User: The target is a DUF6894 domain-containing protein from Brevundimonas: MATYDFILSGVDAEMSLEGAASTDAEAWREAILFLSEMLREKPVREGGAFSLQIIVRNEGREICRVGASAH

The starting nanobody is: EVQLVESGGGLVQPGRSLTLSCAASGFPVRINSMTWYRQAPGKQRELVAFITEDFTLYADSVKGRFTISRDNAKNSIYLQMNSLRPEDTALYYCAAFVDDPDDDDPNNTYWGQGTQVTVSS

Here is the predicted structure of the unmutated complex.
């Protein structure tokens, strides 16, 4: 079990969160799930452009970036 | 009707603990993602803790001090807050992402009214 950082941007101020996962692949899947729930908050619900991103890191090493946007 | 009701806030000294509760009605907490947020006057909303069926996330500012949990029998989530600091002072509230078939608004987020936590000597 390792600790991963999840850096969320595009909703409010940038937020840094921490979670646990057994592997890099599992942390990636957690980031996808978290992204999907944050999209349901609808940060730009009246037709505007938006950009939502989560960066996953383990001890400074970037594992992945996942995101969604509309232009 | 979906409702979220927070309780457990109060005035405490630094270093003490509090447990917040968020009682849910109209949906089961077991299968829904839920979040504790906090907001101090004049500041932006901060995500404190996030819980799903499979995992939890914590803000770096509270890691190791706060624990989110779920009690399916009471249909509630909790936030155990240990080693409280003055900077933890805020209105704490829970949120849930729930599909409501009677709501035409594409925004399916429900919020509680909040419970005040004040940490002061």
């Amino acid at each position: 079990m390792a600790t991963y950082d999840f850096i969320l941007s595009g909703v409010d101020a940038e937020m840094s969160l921490e979670g646990a996962a057994s592997t890099d692949a599992e942390a990636w899947r957690e980031a996808i799930l978290f992204l999907s729930e944050m999209l349901r908050e609808k940060p730009v619900r009246e037709g505007g452009a938006f950009s939502l991103q989560i960066i996953v890191r383990n001890e400074g090493r970037e594992i992945c970036r996942v995101g969604a946007s509309a232009h | 009707e979906v409702q979220l009701v927070e309780s457990g806030g109060g005035l405490v000294q630094p270093g003490r603990s509090l447990t917040l509760s968020c009682a849910a009605s109209g949906f089961p907490v077991r299968i829904n993602s839920m979040t504790w947020y906090r907001q101090a006057p004049g500041k932006q909303r901060e995500l404190v803790a996030f819980i799903t069926e499979d995992f939890t996330l914590y803000a770096d500012s509270v890691k190791g001090r706060f624990t989110i949990s779920r009690d399916n029998a009471k249909n509630s989530i909790y936030l155990q807050m240990n080693s409280l600091r003055p900077e933890d002072t805020a209105l704490y509230y829970c949120a849930a992402f729930v599909d409501d078939p009677d709501d035409d608004d594409p925004n399916n987020t429900y919020w509680g009214q909040g419970t005040q936590v004040t940490v002061s000597s």

Where do they meet?

Reply: Every structure and outcome here comes from computation, with nothing measured in an assay. Numbering runs sequentially along each chain. The target offers strands carrying F6, S16, L17 and E18 beside a helical face carrying E30, L33, F34, E37, M38, R40 and E41. The binder covers this site largely with its CDR2 and framework. Each design is compared with the parent, the best design so far.

User: Does D to W at position 99 improve binding?

Reply: No, predicted binding is worse, so the parent stays. Binder D99, in CDR3, only grazes target R40, and W99 finds no lasting contact. Binder Q44 also loses its hydrogen bond to the backbone of target A13. Removing a negative charge near the arginine may contribute.

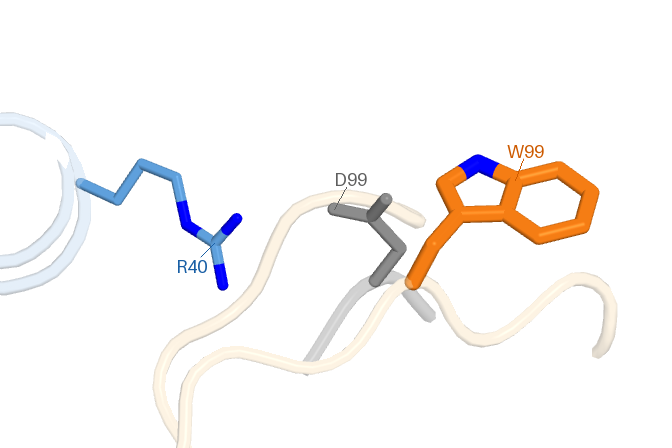
D to W at position 99 beside target R40, with the old side chain gray, the new one orange and the target blue. Here and below, any dashes link polar atoms that lie close in one sampled model; some don't hold up in repeat predictions, and the text doesn't count them.

User: Would T to V at position 56 compromise the binder's hold?

Reply: Unlikely; the predicted hold stays about the same, and the edit is not kept. This CDR2 threonine skims target E18 and G19, and valine skims those plus A20. Exchanging a hydroxyl for a methyl seems to matter little with so light a contact.

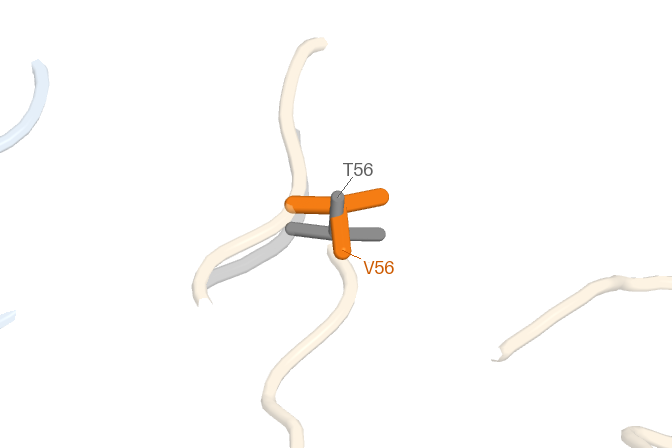
T to V at position 56, with no target residue near enough to draw.

User: Following T to R at position 52, how does the binder compare with the parent?

Reply: It is predicted to bind better and becomes the parent. Binder T52, in CDR2, has no stable contact, whereas R52 forms a salt bridge with target E30 and rests against L33. Arginine's length and charge probably let it use an acid that threonine cannot reach. Nearby contacts shift too: binder S33 gains a hydrogen bond to target E37, and binder F55 trades target L33 for F6.

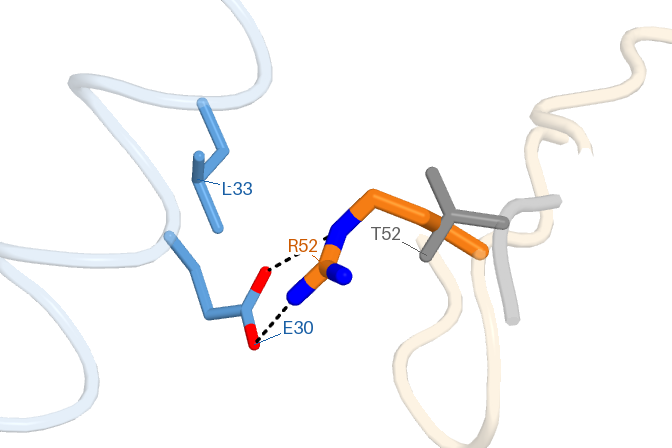
T to R at position 52, with target E30 and L33.

User: Does L to F at position 57 improve binding?

Reply: No, predicted binding is far worse. Binder L57, in CDR2, nestles against target F6, L17 and F34, a hydrophobic patch where strands meet helix. The phenylalanine design has no reliable placement, so a poorly fitting ring is only an inference.

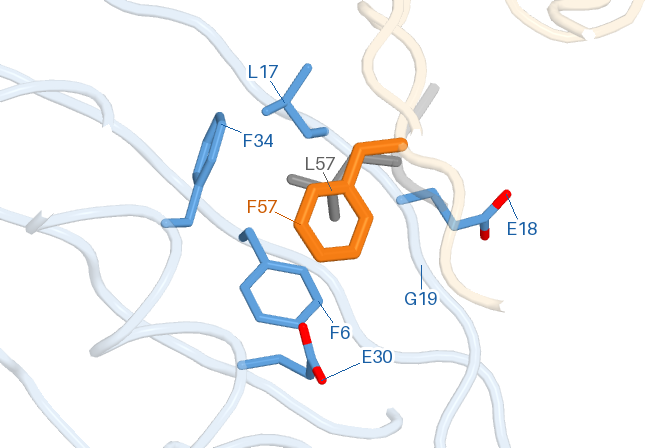
L to F at position 57, with target residues including F6, L17 and F34.

User: Would L to R at position 57 compromise the hold?

Reply: Yes, the predicted hold is far weaker. The binding geometry is too uncertain to assign contacts, but arginine would bring a long, charged side chain to the nonpolar patch that leucine covers.

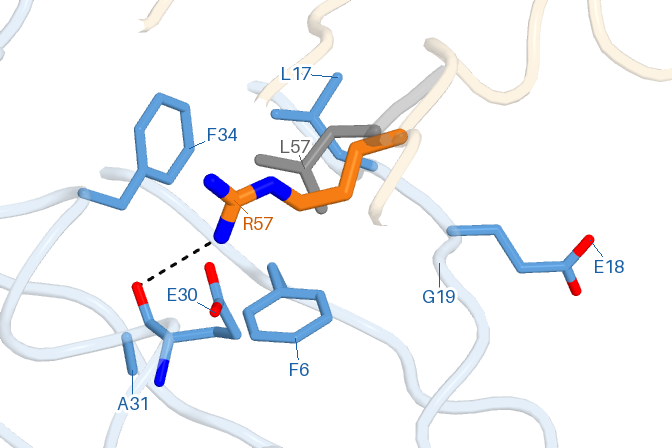
L to R at position 57, near target F6, L17, E30 and F34.

User: Following P to G at position 106 and N to R at position 107, how does the binder compare?

Reply: It is predicted to bind comparably, so the parent stays. Neither CDR3 position holds a target contact before or after, suggesting that the added flexibility and charge have little to act on.

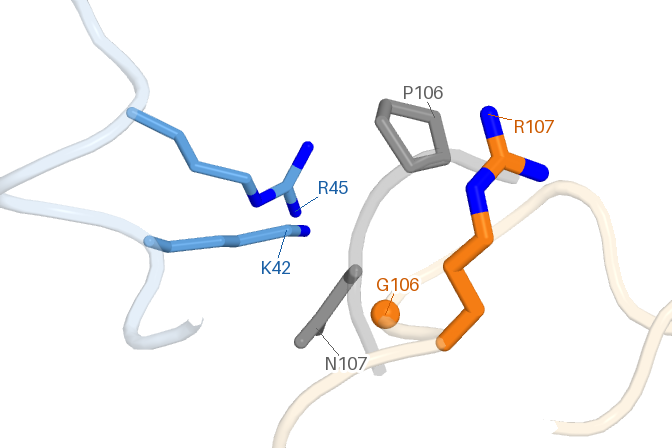
P to G at position 106 and N to R at position 107, with target K42 and R45.

User: Does L to W at position 57 improve binding?

Reply: No, it makes predicted binding far worse. No trustworthy arrangement of the complex emerges. Tryptophan's double ring is plausibly too bulky for leucine's place against target F6, L17 and F34.

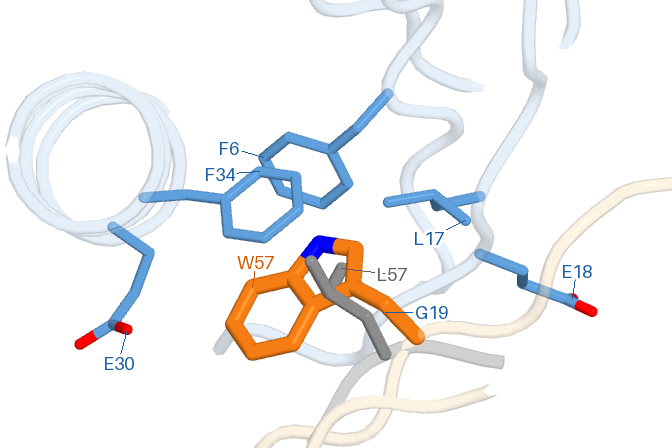
L to W at position 57, near target F6, L17 and F34.

User: Would F to L at position 50 with L to F at position 57 compromise the hold?

Reply: Yes, it is expected to weaken greatly. In the parent, CDR2 residue F50 lies against target F34 and E37, sharing F34 with binder L57. Swapping the two preserves their combined bulk, yet the binder cannot be placed reliably. Apparently, shrinking position 50 does not make up for a ring at 57.

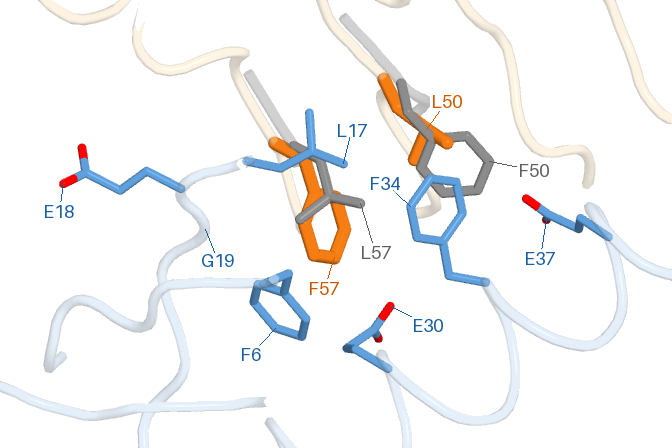
F to L at position 50 and L to F at position 57, near target F6, L17, F34 and E37.

User: Following L to I at position 57 and A to Y at position 59, how does the binder compare?

Reply: It is predicted to bind worse than the parent. Binder I57 keeps target L17 and F34 and adds E18, but loses F6. Binder Y59 leans on target M15 and L17, where alanine only brushed S16 and L17. Isoleucine's different branching may fit less well, though the two edits' effects cannot be separated.

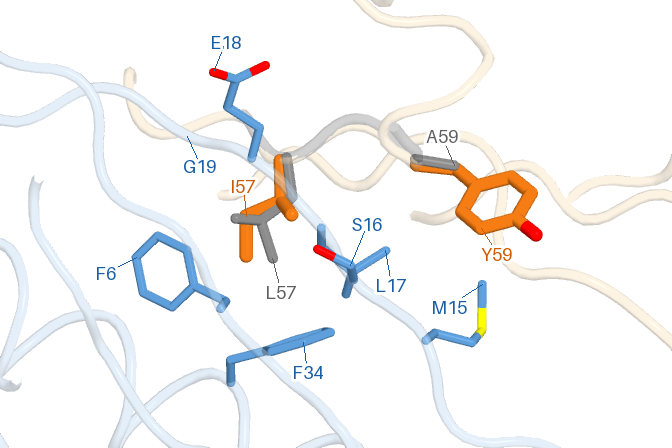
L to I at position 57 and A to Y at position 59, near target F6, M15, L17 and F34.

User: Does Y to P at position 58 improve binding?

Reply: No, the prediction is roughly neutral, and the parent stays. This CDR2 position makes a backbone-to-backbone hydrogen bond with target E18, which proline preserves. The main chain seems to matter more here than the tyrosine ring.

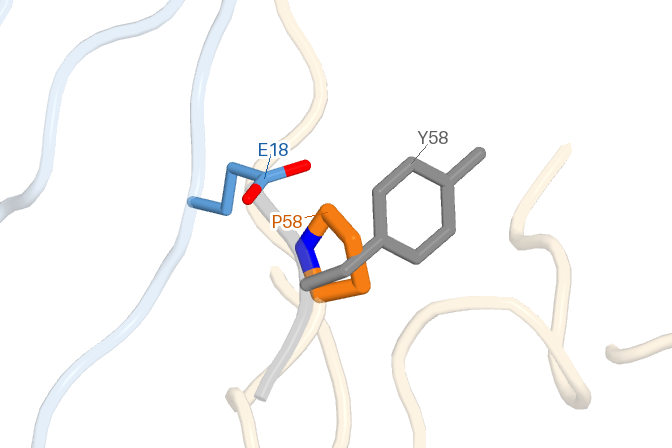
Y to P at position 58, with target E18.

User: Would S to A at position 33 with Y to H at position 58 compromise the hold?

Reply: Unlikely; the hold is predicted to tighten, and both edits join the parent. Binder A33, in CDR1, still touches target E37 but gives up serine's hydrogen bond to it. Binder H58 keeps the backbone bond with target E18, and binder L47 gains contact with target M38. These changes do not clearly explain the gain, and neither edit can be credited alone.

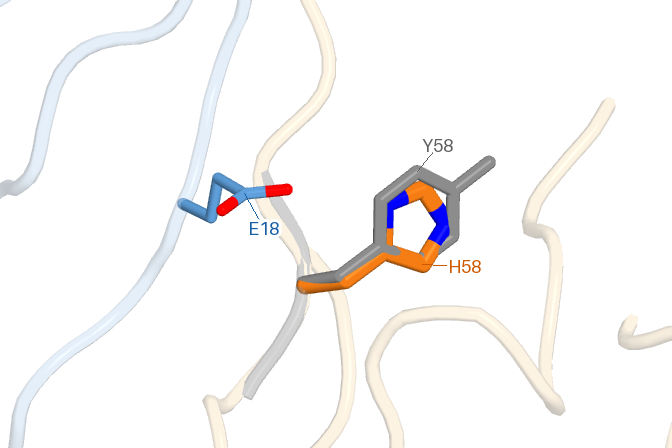
Y to H at position 58, with target E18.

User: Following L to Y at position 57, how does the binder compare?

Reply: Its predicted binding is far worse. Binder Y57 retains target F6, L17 and F34 and adds a hydrogen bond to E30, but binder L47 loses target F34. The larger ring may disturb neighboring packing at a cost the new bond cannot repay.

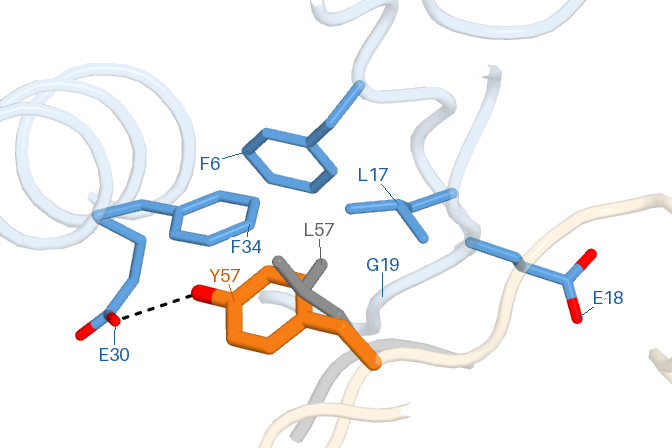
L to Y at position 57, near target F6, L17, E30 and F34.

User: Does F to M at position 50 with L to R at position 57 improve binding?

Reply: No, modelled binding is far worse. Binder M50 keeps target F34 and E37, while R57 keeps leucine's partners and adds salt bridges to target E30 and E37. However, binder L47 and F55 lose target F34 and F6, respectively. Arginine also fares badly alone, so it is the likelier cause, and its salt bridges seem unable to offset disrupted packing.

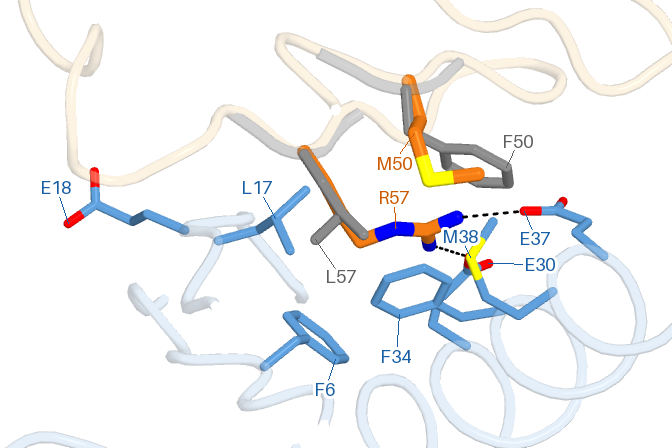
F to M at position 50 and L to R at position 57, near target F6, E30, F34 and E37.

User: Would L to V at position 57 compromise the hold?

Reply: Yes, a weaker hold is predicted, so leucine stays. Valine still meets target F6, L17 and F34 and adds E18, while binder D99 loses a salt bridge that the parent makes with target R40. The shorter side chain may fill the patch less snugly.

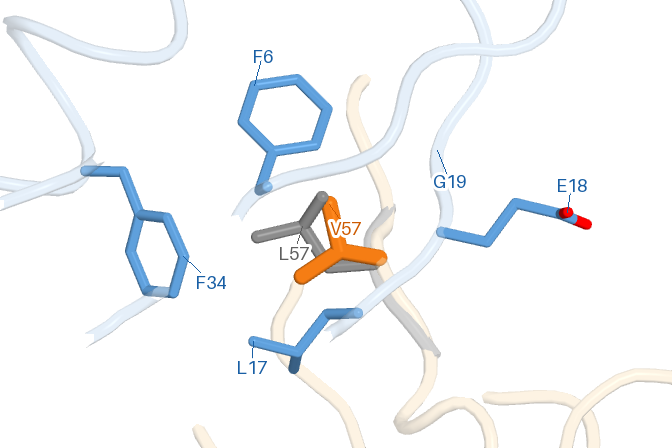
L to V at position 57, near target F6, L17, E18 and F34.

User: Following N to R at position 108, how does the binder compare?

Reply: Computed binding is comparable, and the edit is left behind. Binder N108, in CDR3, has no consistent partner, and arginine only brushes target R45, whose like charge offers no salt bridge.

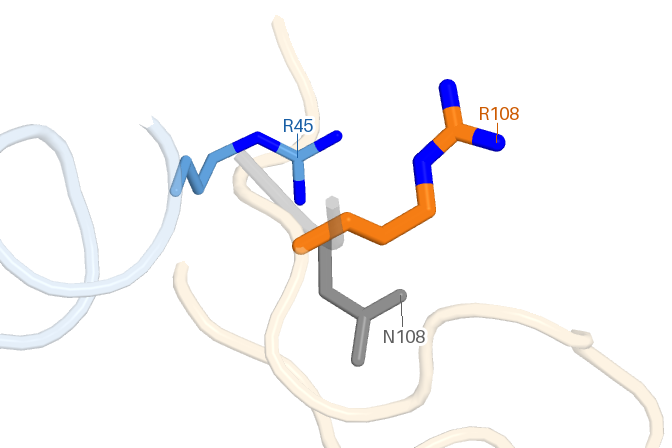
N to R at position 108, with target R45.

User: Does P to W at position 106 with N to W at position 107 improve binding?

Reply: No, the pair is predicted to be roughly neutral and is not kept. Neither original residue engages the target, nor does W106. Binder W107 lies against target L39, R40 and V44 and makes a backbone hydrogen bond to target R45. The contacts do not explain why this added surface brings no gain.

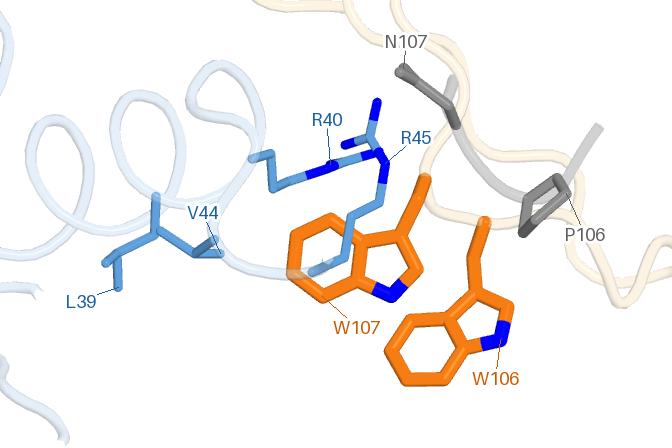
P to W at position 106 and N to W at position 107, with target L39, R40, V44 and R45.

User: Would F to H at position 50 compromise the hold?

Reply: Unlikely; the modelled hold is about the same, and the parent keeps F50. Histidine stays against target F34 and replaces packing against target E37 with a hydrogen bond, apparently an even trade at this boundary between nonpolar and acidic surfaces.

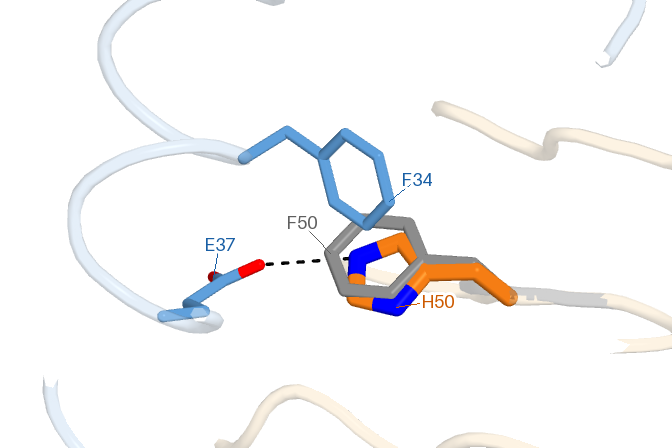
F to H at position 50, with target F34 and E37.

User: Following T to Q at position 109, how does the binder compare?

Reply: It is expected to bind comparably, so threonine stays. Binder T109, in CDR3, lightly touches target R40 and E41, and glutamine grazes only E41. The longer polar side chain finds no firm partner.

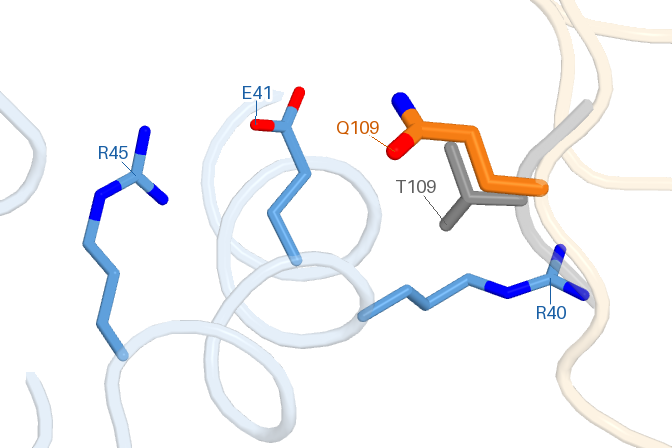
T to Q at position 109, with target R40, E41 and R45.

User: Does F to Y at position 97 improve binding?

Reply: Yes, predicted binding improves, and the edit is kept. In the parent, CDR3 residue F97 rests on target R40. Y97 spreads across target E37, M38, R40 and E41 and hydrogen bonds to E41, so its hydroxyl probably anchors the ring against the helix. Binder R45 also gains contact with target D12, and binder T109 hydrogen bonds to the backbone of target R40.

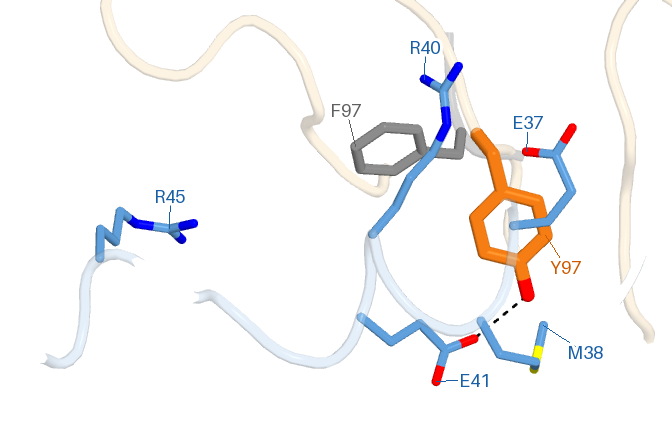
F to Y at position 97, with target E37, M38, R40, E41 and R45.

User: Which design is best overall?

Reply: The best predicted design is: EVQLVESGGGLVQPGRSLTLSCAASGFPVRINAMTWYRQAPGKQRELVAFIREDFTLHADSVKGRFTISRDNAKNSIYLQMNSLRPEDTALYYCAAYVDDPDDDDPNNTYWGQGTQVTVSS

It carries S to A at position 33, T to R at position 52, Y to H at position 58 and F to Y at position 97. It is predicted to bind far better than the start, with a confidently modelled interface.

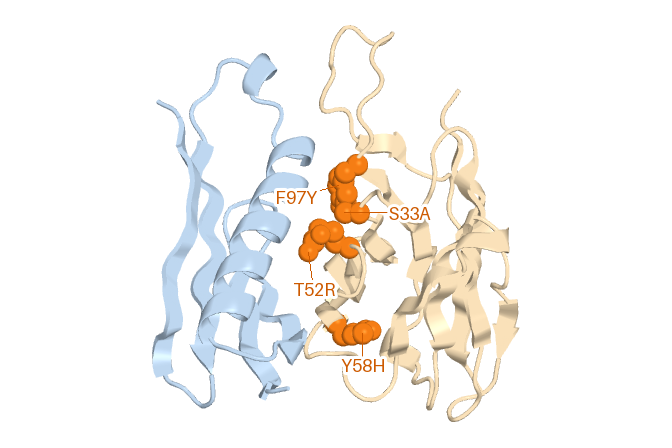
The whole final complex, with the target pale blue, the binder pale orange and the side chains that differ from the start as orange spheres.

User: What does this target want from a binder?

Reply: The predictions favor a closely fitted hydrophobic center, with binder L47, F50, F55 and L57 covering target F6, L17 and F34. Leucine is preferred at 57 over every replacement tried, while position 50 accepts phenylalanine or histidine.

Around that center, they favor partners for the helix's charges: binder R52 for target E30, binder Y37 and Y97 for target E41, and binder D99 for target R40. Binder positions 58 and 60 pair through their backbones with target E18 and S16, and binder A33 and H58 are favored as a pair. The edits tried at 56 and 106 to 109 make little difference.

The predictions argue against tryptophan at 99, valine at 57 and, most strongly, an aromatic ring or arginine at 57, even when it adds hydrogen bonds or salt bridges.